Substitutions in a nanobody designed against an Enterococcus bis(5'-nucleosyl)-tetraphosphatase

The target was the symmetrical bis(5'-nucleosyl)-tetraphosphatase of Enterococcus, or possibly one domain of it. Its site comprised several helices and adjoining loops, presenting charged, polar and hydrophobic side chains.

Target sequence: MYKPVTPILTNDLVKDVQVYLGKEFKPVATHSEEVAECAAMLAVRFNANEEIARQAGLLHDISVIVPNKEKIQLAEQLGISICEEERQIPMLSHQKLSRYMAKELFQIADDSVLSAIECHTTLKGQASQMNHIIFLADKIKWDQGGEPPYLTELLAALDCSLEVASLVYIKYLLAHDILVVHPWLKEAQLVLTERLAYLE

Starting nanobody, the first lead: QVQLQESGGGLVQPGGSLRLSCIASGRIFSNYEIGWFRQVPGKERTFVSGIEEITDSPYYVNSVKGRFTISRDRAKNTVYLQMNSLKPEDTAVYYCAAFRDGKPYGYWGQGTQVTVSS

This is the structural model for those sequences.
């Protein structure tokens, strides 16, 4: 039975995440710090809580230490609901597992942090401002080579709103490189499309 | 930008074997997994096997466990899928994909046909 190791917690979450991920997952720690800083900048820009954004960014990928072959079984043992799309591609369950680890291992009590982690990959239909901030920060600070192909359009859309920017990314994803359409992503697409149609 | 090229498909009899190769080129990020999906005409692509970038830990769907083996040669930026004990149900176009934990998308190769038939 797989069980994530318990982190050593201090007053320095950045260091705690670095130590927890260790040398083996250093690239993920670096990515998470970049997302945290981007999320903090978006939070300032959109008058949201900067500290909540940093914490969510730092912890959003913490479940990378769980091997993909163990993710679904672990989630079910923990009582975490798993959809068929996550069974097909177990790595999509990482956002739910990272929420659990943030809450239970890193002792995060703030529901705004936890909610943003839980849907940071897919968003969801009834997304908060902080949900959008973490979702977008993760897409702006992507960890692939080169510049994200959607970045120019996404950044221009941010001049309108977080919701417009999120829909730009979702439309790009659905038109190009989707592995599987997660039901939360589909709900987000539908809700944002309807909401934004009535604004124009 | 990661680009992927599959090779090694073909026609085999039931019980036969094939080895697929996926060569990745372009800029490589840490934490990219390379994996295999397959698609029967008229159906969605379904996951077959992946190999974790950092740990090289392989994983498989239940229908291929024990028959298929995924492996990586980091010096050649190549991932292999050794397919043994092939069945007619394994007939599909096999796609290599590069994807990352935390992303619902990836880069796709062009596909290679595998046909298992008498």
């Amino acid at each position: 039975m797989y069980k994530p190791v318990t982190p050593i917690l201090t007053n320095d979450l950045v260091k705690d995440v670095q130590v927890y991920l260790g040398k083996e997952f250093k690239p993920v720690a670096t990515h998470s710090e970049e997302v945290a800083e981007c999320a903090a900048m978006l939070a300032v820009r959109f008058n949201a809580n900067e500290e909540i954004a940093r914490q969510a960014g730092l912890l959003h990928d913490i479940s990378v230490i769980v091997p993909n072959k163990e993710k679904i079984q672990l989630a079910e043992q923990l009582g975490i609901s798993i959809c068929e799309e996550e069974r097909q591609i177990p790595m999509l369950s990482h956002q739910k597992l990272s929420r659990y680890m943030a809450k239970e291992l890193f002792q995060i009590a703030d529901d705004s942090v936890l909610s943003a982690i839980e849907c940071h990959t897919t968003l969801k239909g009834q997304a908060s401002q902080m949900n959008h901030i973490i979702f977008l920060a993760d897409k702006i600070k992507w960890d692939q080579g080169g510049e994200p192909p959607y970045l120019t359009e996404l950044l221009a859309a941010l001049d309108c709103s977080l919701e417009v920017a999120s829909l730009v990314y979702i439309k790009y994803l659905l038109a190009h490189d989707i592995l599987v359409v997660h039901p939360w992503l589909k709900e987000a697409q539908l809700v944002l499309t309807e909401r934004l149609a009535y604004l124009e | 930008q990661v680009q992927l090229q599959e090779s090694g498909g073909g026609l085999v009899q039931p019980g036969g074997s094939l080895r697929l190769s996926c060569i990745a080129s372009g800029r490589i990020f840490s934490n990219y997994e390379i994996g295999w999906f397959r698609q029967v005409p008229g159906k969605e692509r379904t996951f077959v096997s992946g190999i974790e970038e950092i740990t090289d830990s392989p994983y498989y769907v239940n229908s291929v466990k024990g028959r298929f083996t995924i492996s990586r040669d980091r010096a050649k930026n190549t991932v292999y899928l050794q397919m043994n004990s092939l069945k007619p149900e394994d007939t599909a176009v096999y796609y290599c994909a590069a994807f990352r934990d935390g992303k619902p998308y990836g880069y796709w190769g062009q596909g290679t046909q595998v046909t298992v038939s008498s």

All structures and binding changes were computed from modelled interfaces, and none was measured. Numbering is sequential along each chain, without an antibody scheme. Each candidate was made from the current lead and compared with it, and every substitution was in the nanobody.

1. P58L, in CDR2, was predicted to diminish binding. Pro58 had only grazed the target's Lys69, and the candidate could not be placed reliably on the target. So faint a contact explained little, although proline may have helped to hold the backbone in shape. The lead was unchanged.

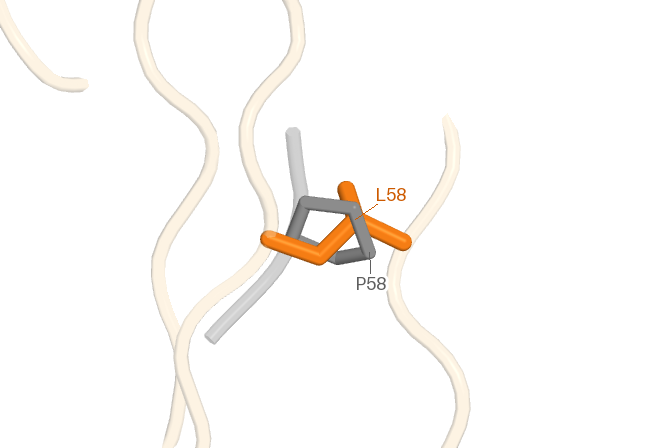
P58L overlaid on the lead's pose, with the old side chain gray and the new one orange; target residues, blue in these close-ups, lie too far away to be drawn. Only one of the repeated predictions is pictured each time, with dashes for its possible hydrogen bonds; some don't hold up in repeat predictions, and the text doesn't count them.

2. I54L + Y59F, both in CDR2, diminished predicted binding and was set aside. Ile54 had packed against the target's Glu24 and Phe25, while Tyr59 had hydrogen-bonded to its Asn68 and rested on Asn68 and Lys69. The new pose was uncertain. Either the altered branching at 54 or the missing hydroxyl at 59 could have been responsible.

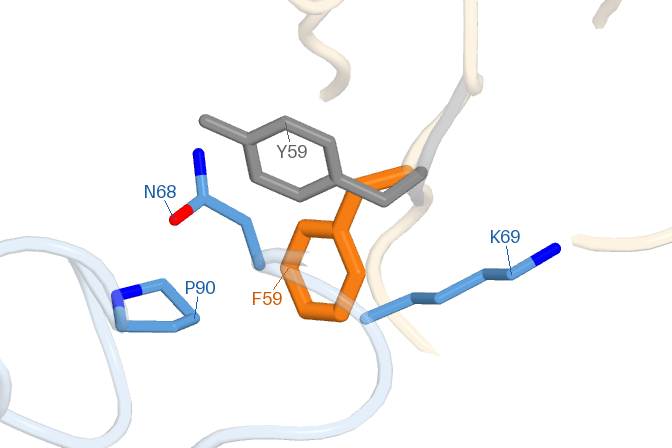
Y59F overlaid on the lead's pose, beside target Asn68, Lys69 and Pro90.

3. F99L, in CDR3, was predicted to diminish binding and was not kept. The Phe99 ring had lain against the target's Met91 and Leu179. No dependable complex emerged with leucine, which is hydrophobic too but may have been too small to cover both.

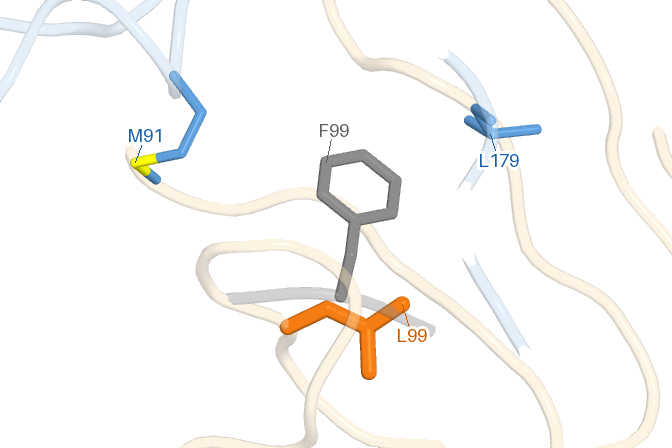
F99L with target Met91 and Leu179.

4. With R27Y + F99V, in CDR1 and CDR3, predicted binding diminished, and the lead stood. Arg27 had rested on the target's Gly145, and Phe99 on its Met91 and Leu179. The candidate's placement was unresolved. Valine removed even more bulk than leucine had, but its effect could not be separated from that of Tyr27.

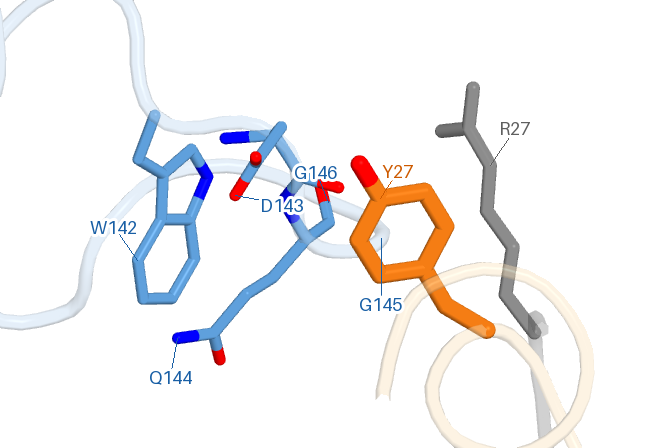
R27Y overlaid on the lead's pose, near target residues Trp142 to Gly146.

5. Y105T, in CDR3, was predicted to diminish binding. Tyr105 had hydrogen-bonded to the target's Gln144 and packed against its Tyr169 and Leu173. Threonine retained a hydroxyl but lacked the ring's reach and surface, a plausible reason why no convincing pose was found. Tyrosine stayed.

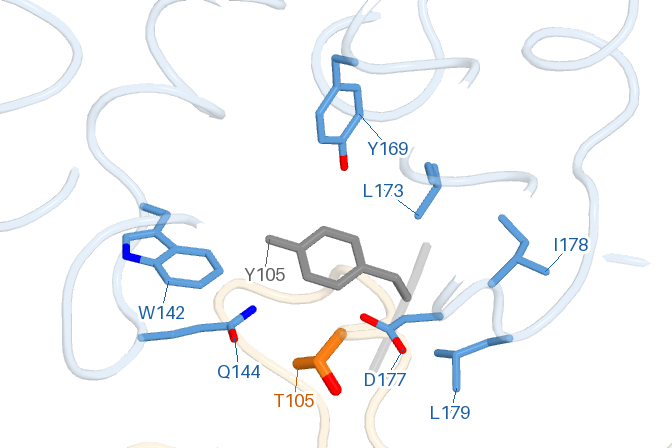
Y105T overlaid on the lead's pose, with target Gln144, Tyr169 and Leu173.

6. S57P, in CDR2, diminished binding in the model and was dropped. Ser57 had made only marginal contact with the target's Lys69, so lost contacts did not explain the candidate's doubtful placement. A proline directly before Pro58 may have constrained the backbone unfavorably.

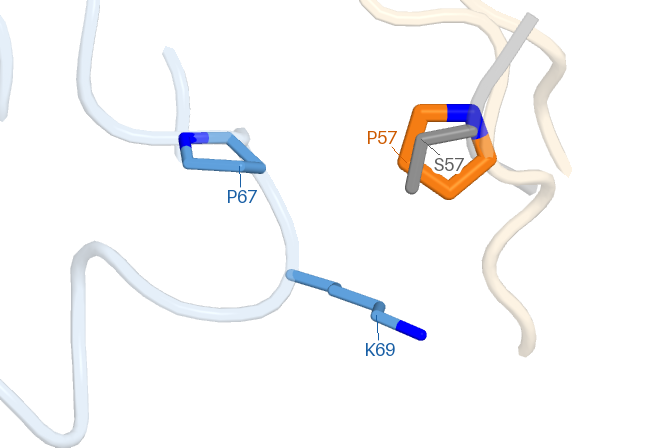
S57P near target Pro67 and Lys69.

7. Y59I, in CDR2, was predicted to diminish binding, leaving the lead in place. Isoleucine could offer neither Tyr59's hydrogen bond to the target's Asn68 nor a flat ring to lay against its Asn68 and Lys69. No reliable pose resulted. This single substitution suggested that hydrophobicity alone was insufficient beside these polar residues.

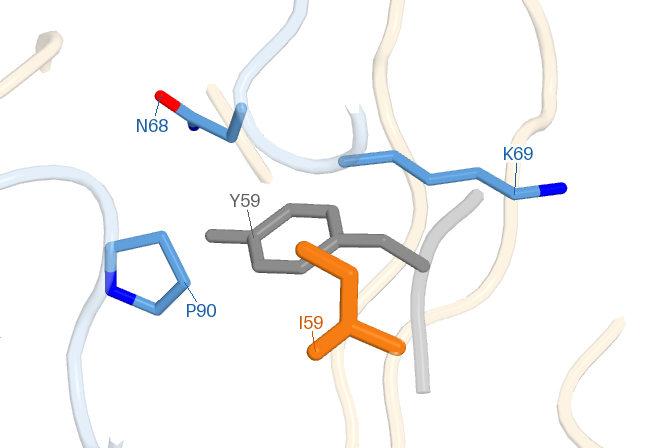
Y59I with target Asn68, Lys69 and Pro90.

8. For Y59F + G102K, in CDR2 and CDR3, the prediction was diminished binding. Phenylalanine removed the hydroxyl that had bonded to the target's Asn68. Lysine added a long, charged side chain where the Gly102 backbone had bonded to the target's Thr121. Either change might have accounted for the poorly defined complex, and neither was retained.

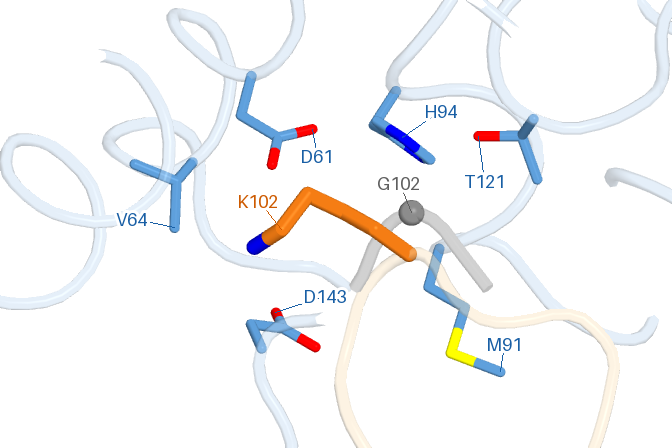
G102K among target Asp61, His94, Thr121 and Asp143.

9. F29T + S57W, in CDR1 and CDR2, was predicted to diminish binding and was discarded. Phe29 had no persistent contact with the target, and Ser57 only brushed its Lys69. These contacts did not explain the unsettled pose; an indirect effect on loop shape was possible.

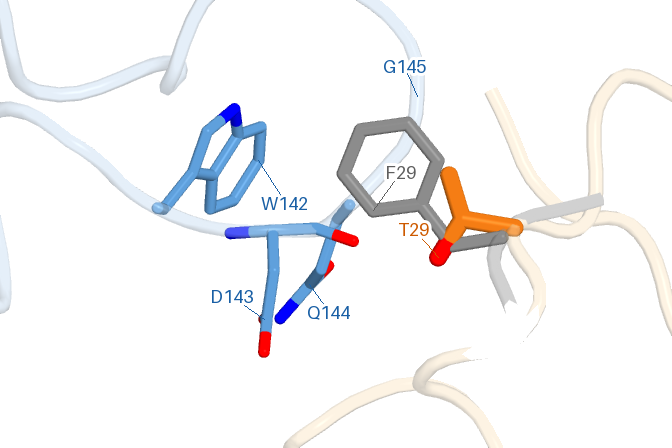
F29T overlaid on the lead's pose, near target residues Trp142 to Gly145.

10. Y32H + F99Q, in CDR1 and CDR3, diminished predicted binding, and the lead was retained. Tyr32 had both packed against and hydrogen-bonded to the target's Gln144, which the shorter histidine might not reach. Glutamine brought a polar amide to the target's hydrophobic Met91 and Leu179. The complex was not modelled with confidence, and the two effects remained entangled.

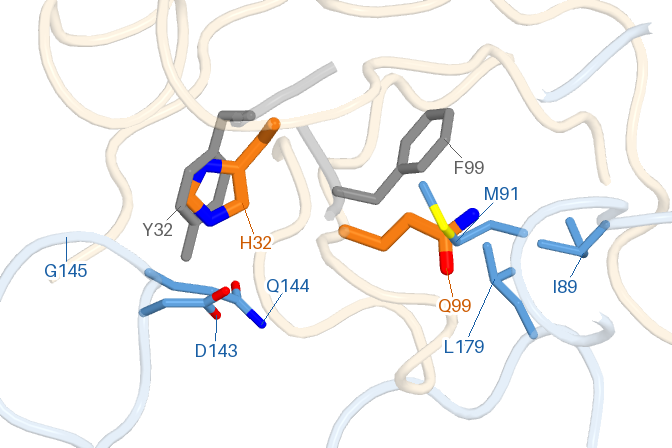
Y32H + F99Q with target Met91, Gln144 and Leu179.

11. E52S + R100Y, in CDR2 and CDR3, was predicted to diminish binding and went no further. Glu52 had lain against the target's Pro67 and Asn68, bonding to the Asn68 backbone, and Arg100 had formed a salt bridge with its Asp143. One side chain became shorter and both lost their charge. Without a trustworthy pose or single variants, the cause stayed open.

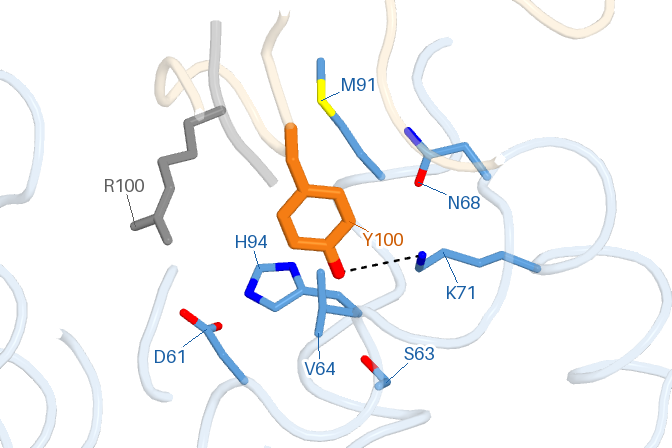
R100Y near target Asp61, Val64, Asn68, Lys71 and Met91.

12. With F29Y + Y107W, in CDR1 and CDR3, binding was predicted to diminish. Phe29 had made no lasting target contact, whereas Tyr107 had packed against and hydrogen-bonded to the target's Gln144. The bulkier tryptophan may have fitted poorly there, but the pose was uncertain and Tyr29 could also have contributed. The lead stood.

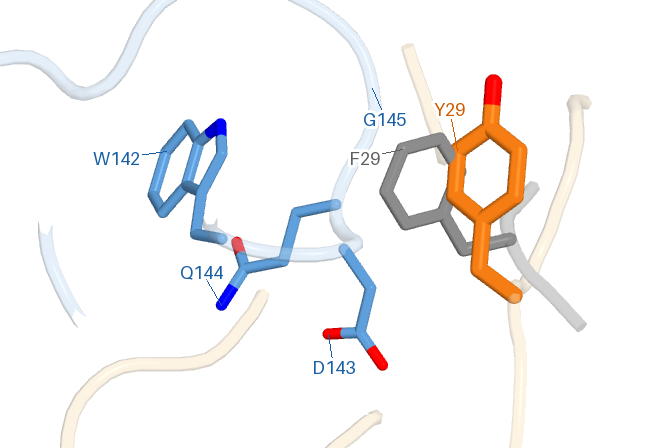
F29Y near target residues Trp142 to Gly145.

13. D101R, in CDR3, was predicted to boost binding greatly. Asp101 had formed a salt bridge with the target's Lys71 and touched its Met91. Arginine instead formed salt bridges with the target's Asp61 and Asp143 and packed against its Val28 and Val64. A long, positive side chain appeared to suit this acidic region with hydrophobic flanks much better than a short, negative one. The neighboring Arg100 also gained a hydrogen bond to the backbone of the target's Asp143, while Tyr105 lost its bond to the target's Gln144. This candidate became the current lead.

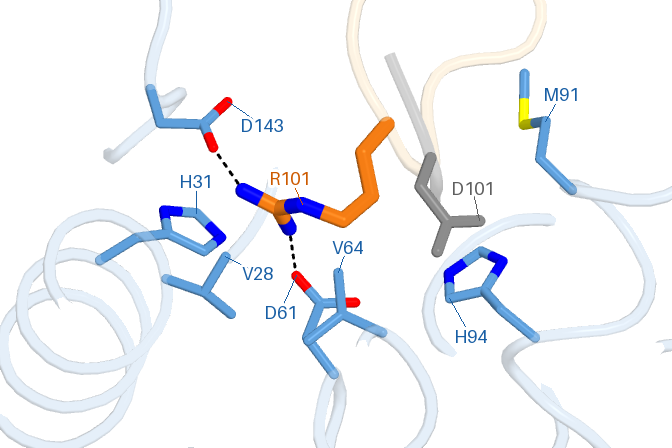
D101R with target Val28, Asp61, Val64 and Asp143.

14. R100S, in CDR3, boosted predicted binding and was carried forward with D101R. Arg100 had packed against the target's Asp143 and Gln144, with a salt bridge and a hydrogen bond to Asp143. Serine packed against and hydrogen-bonded to Gln144 instead. The nanobody's Asn31 and Pro104 gained packing on the target's Gln144 and Ile178, respectively, but Arg101 lost contact with the target's Val28, Asp61 and Val64. The contacts therefore explained the gain only partly. With Arg101 already paired to Asp143, an adjacent arginine may have been redundant.

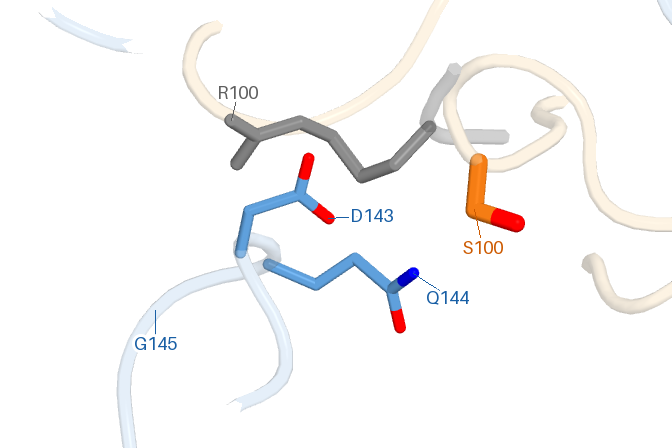
R100S with target Asp143, Gln144 and Gly145.

15. I54M + R101N, in CDR2 and CDR3, was predicted to diminish binding sharply, and the current lead was kept. Ile54 had packed against the target's Glu24 and Phe25, and Arg101 had formed a salt bridge with its Asp143. No credible pose remained. Given candidate 13, losing arginine's charge and reach was the likelier cause, although methionine was not tested alone.

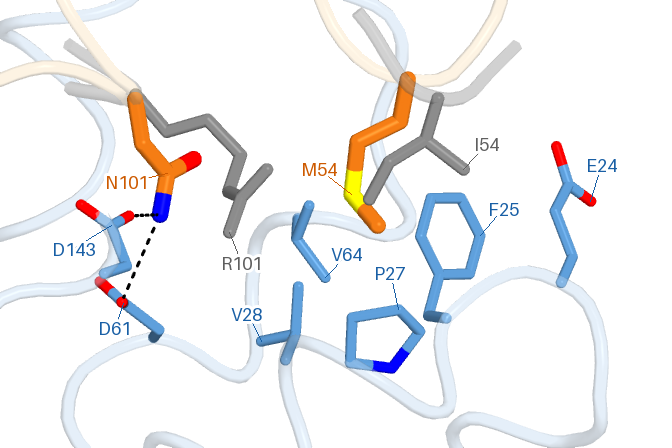
I54M + R101N with target Glu24, Phe25, Asp61 and Asp143.

16. F99Y + G102N, both in CDR3, left predicted binding essentially unchanged and did not replace the current lead. Tyr99 preserved the aromatic packing on the target's Met91 and Leu179. At 102, glycine's backbone bond to the target's Thr121 gave way to hydrogen bonds from asparagine to its Asp61 and Asp143. Both substitutions seemed tolerated, though opposing effects could have cancelled.

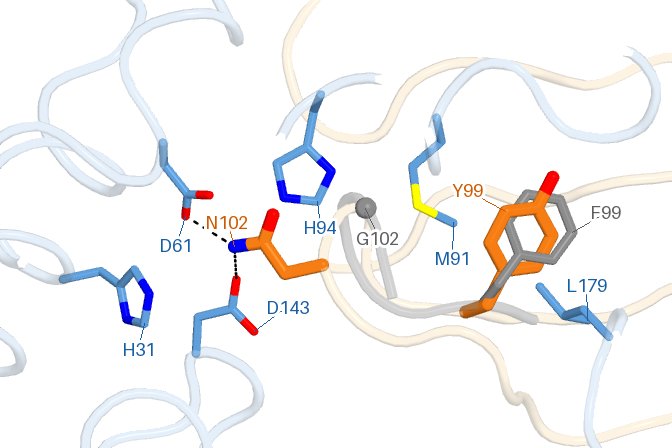
F99Y + G102N with target Asp61, Met91, Asp143 and Leu179.

17. F99L, now made in the lead carrying Ser100 and Arg101, was predicted to diminish binding and was not adopted. Leucine still reached the target's Met91 but no longer its Leu179. Nearby, Pro104 lost its backbone hydrogen bond with Leu179 and its packing on the target's Ile178. New contacts, from Pro104 to the target's Thr121 and a salt bridge from framework Arg45 to the target's Asp177, apparently did not compensate. The ring at 99 thus seemed to help seat CDR3 against Leu179.

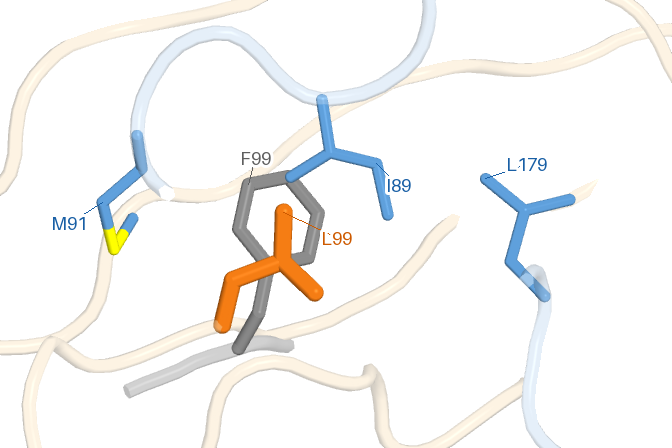
F99L with target Ile89, Met91 and Leu179.

18. P104L + G106A, both in CDR3, was predicted to boost binding and became the current lead. Pro104 had packed against the target's Leu92, Leu173 and Ile178. Leucine instead reached its Thr121 and Leu185 while preserving the backbone hydrogen bond with Leu179. Gly106 had scarcely touched the target's Asp177, whereas alanine packed against Leu179. Elsewhere, Phe47 gained contact with the target's Ile89 and Arg101 regained its Val28, although Glu53 approached the target's like-charged Asp143. Better filling of a hydrophobic surface was a reasonable explanation, but neither substitution could be credited alone.

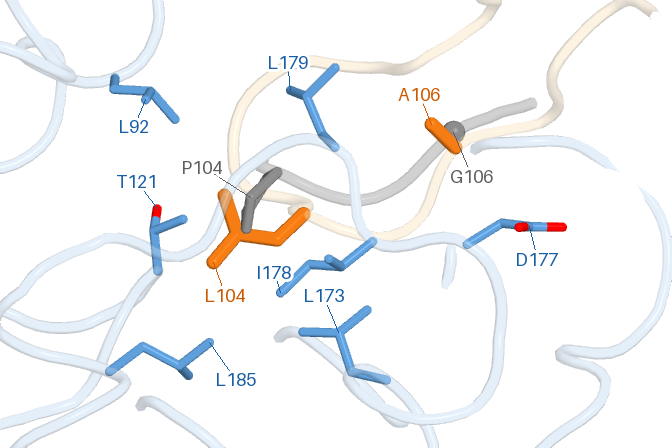
P104L + G106A with target Thr121, Leu179 and Leu185.

The best design was candidate 18, carrying R100S + D101R + P104L + G106A. Its interface was modelled with confidence, and its predicted binding was far stronger than that of the starting nanobody.

Final sequence: QVQLQESGGGLVQPGGSLRLSCIASGRIFSNYEIGWFRQVPGKERTFVSGIEEITDSPYYVNSVKGRFTISRDRAKNTVYLQMNSLKPEDTAVYYCAAFSRGKLYAYWGQGTQVTVSS

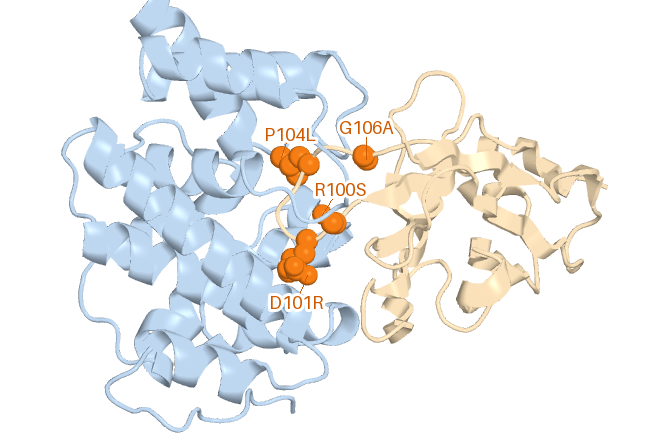
The final complex, with the target pale blue, the nanobody pale orange and the side chains that differ from the start as orange spheres.

Overall, the predictions favored an interface centered on CDR3. The clearest preference was for arginine at 101, whose charge and length matched the target's Asp61 and Asp143 and the valines beside them. Once it was present, small, polar serine was preferred to arginine at 100. Position 99 favored an aromatic ring spanning the target's Met91 and Leu179, and Tyr105 supplied another against the hydrophobic surface around the target's Leu173. Leu104 and Ala106 were favored as a pair, with the backbone at 104 bonded to the target's Leu179. In support, Tyr59 lay against the target's Asn68 and Lys69, and framework Phe37, Phe47 and Trp108 covered the patch around its Ile89 and Leu179.

The predictions argued against an acidic residue at 101, and probably a short neutral one, and against replacing the rings at 59, 99 or 105 with smaller, non-aromatic side chains. They also disfavored proline at 57 and leucine at 58, even though those positions hardly met the target.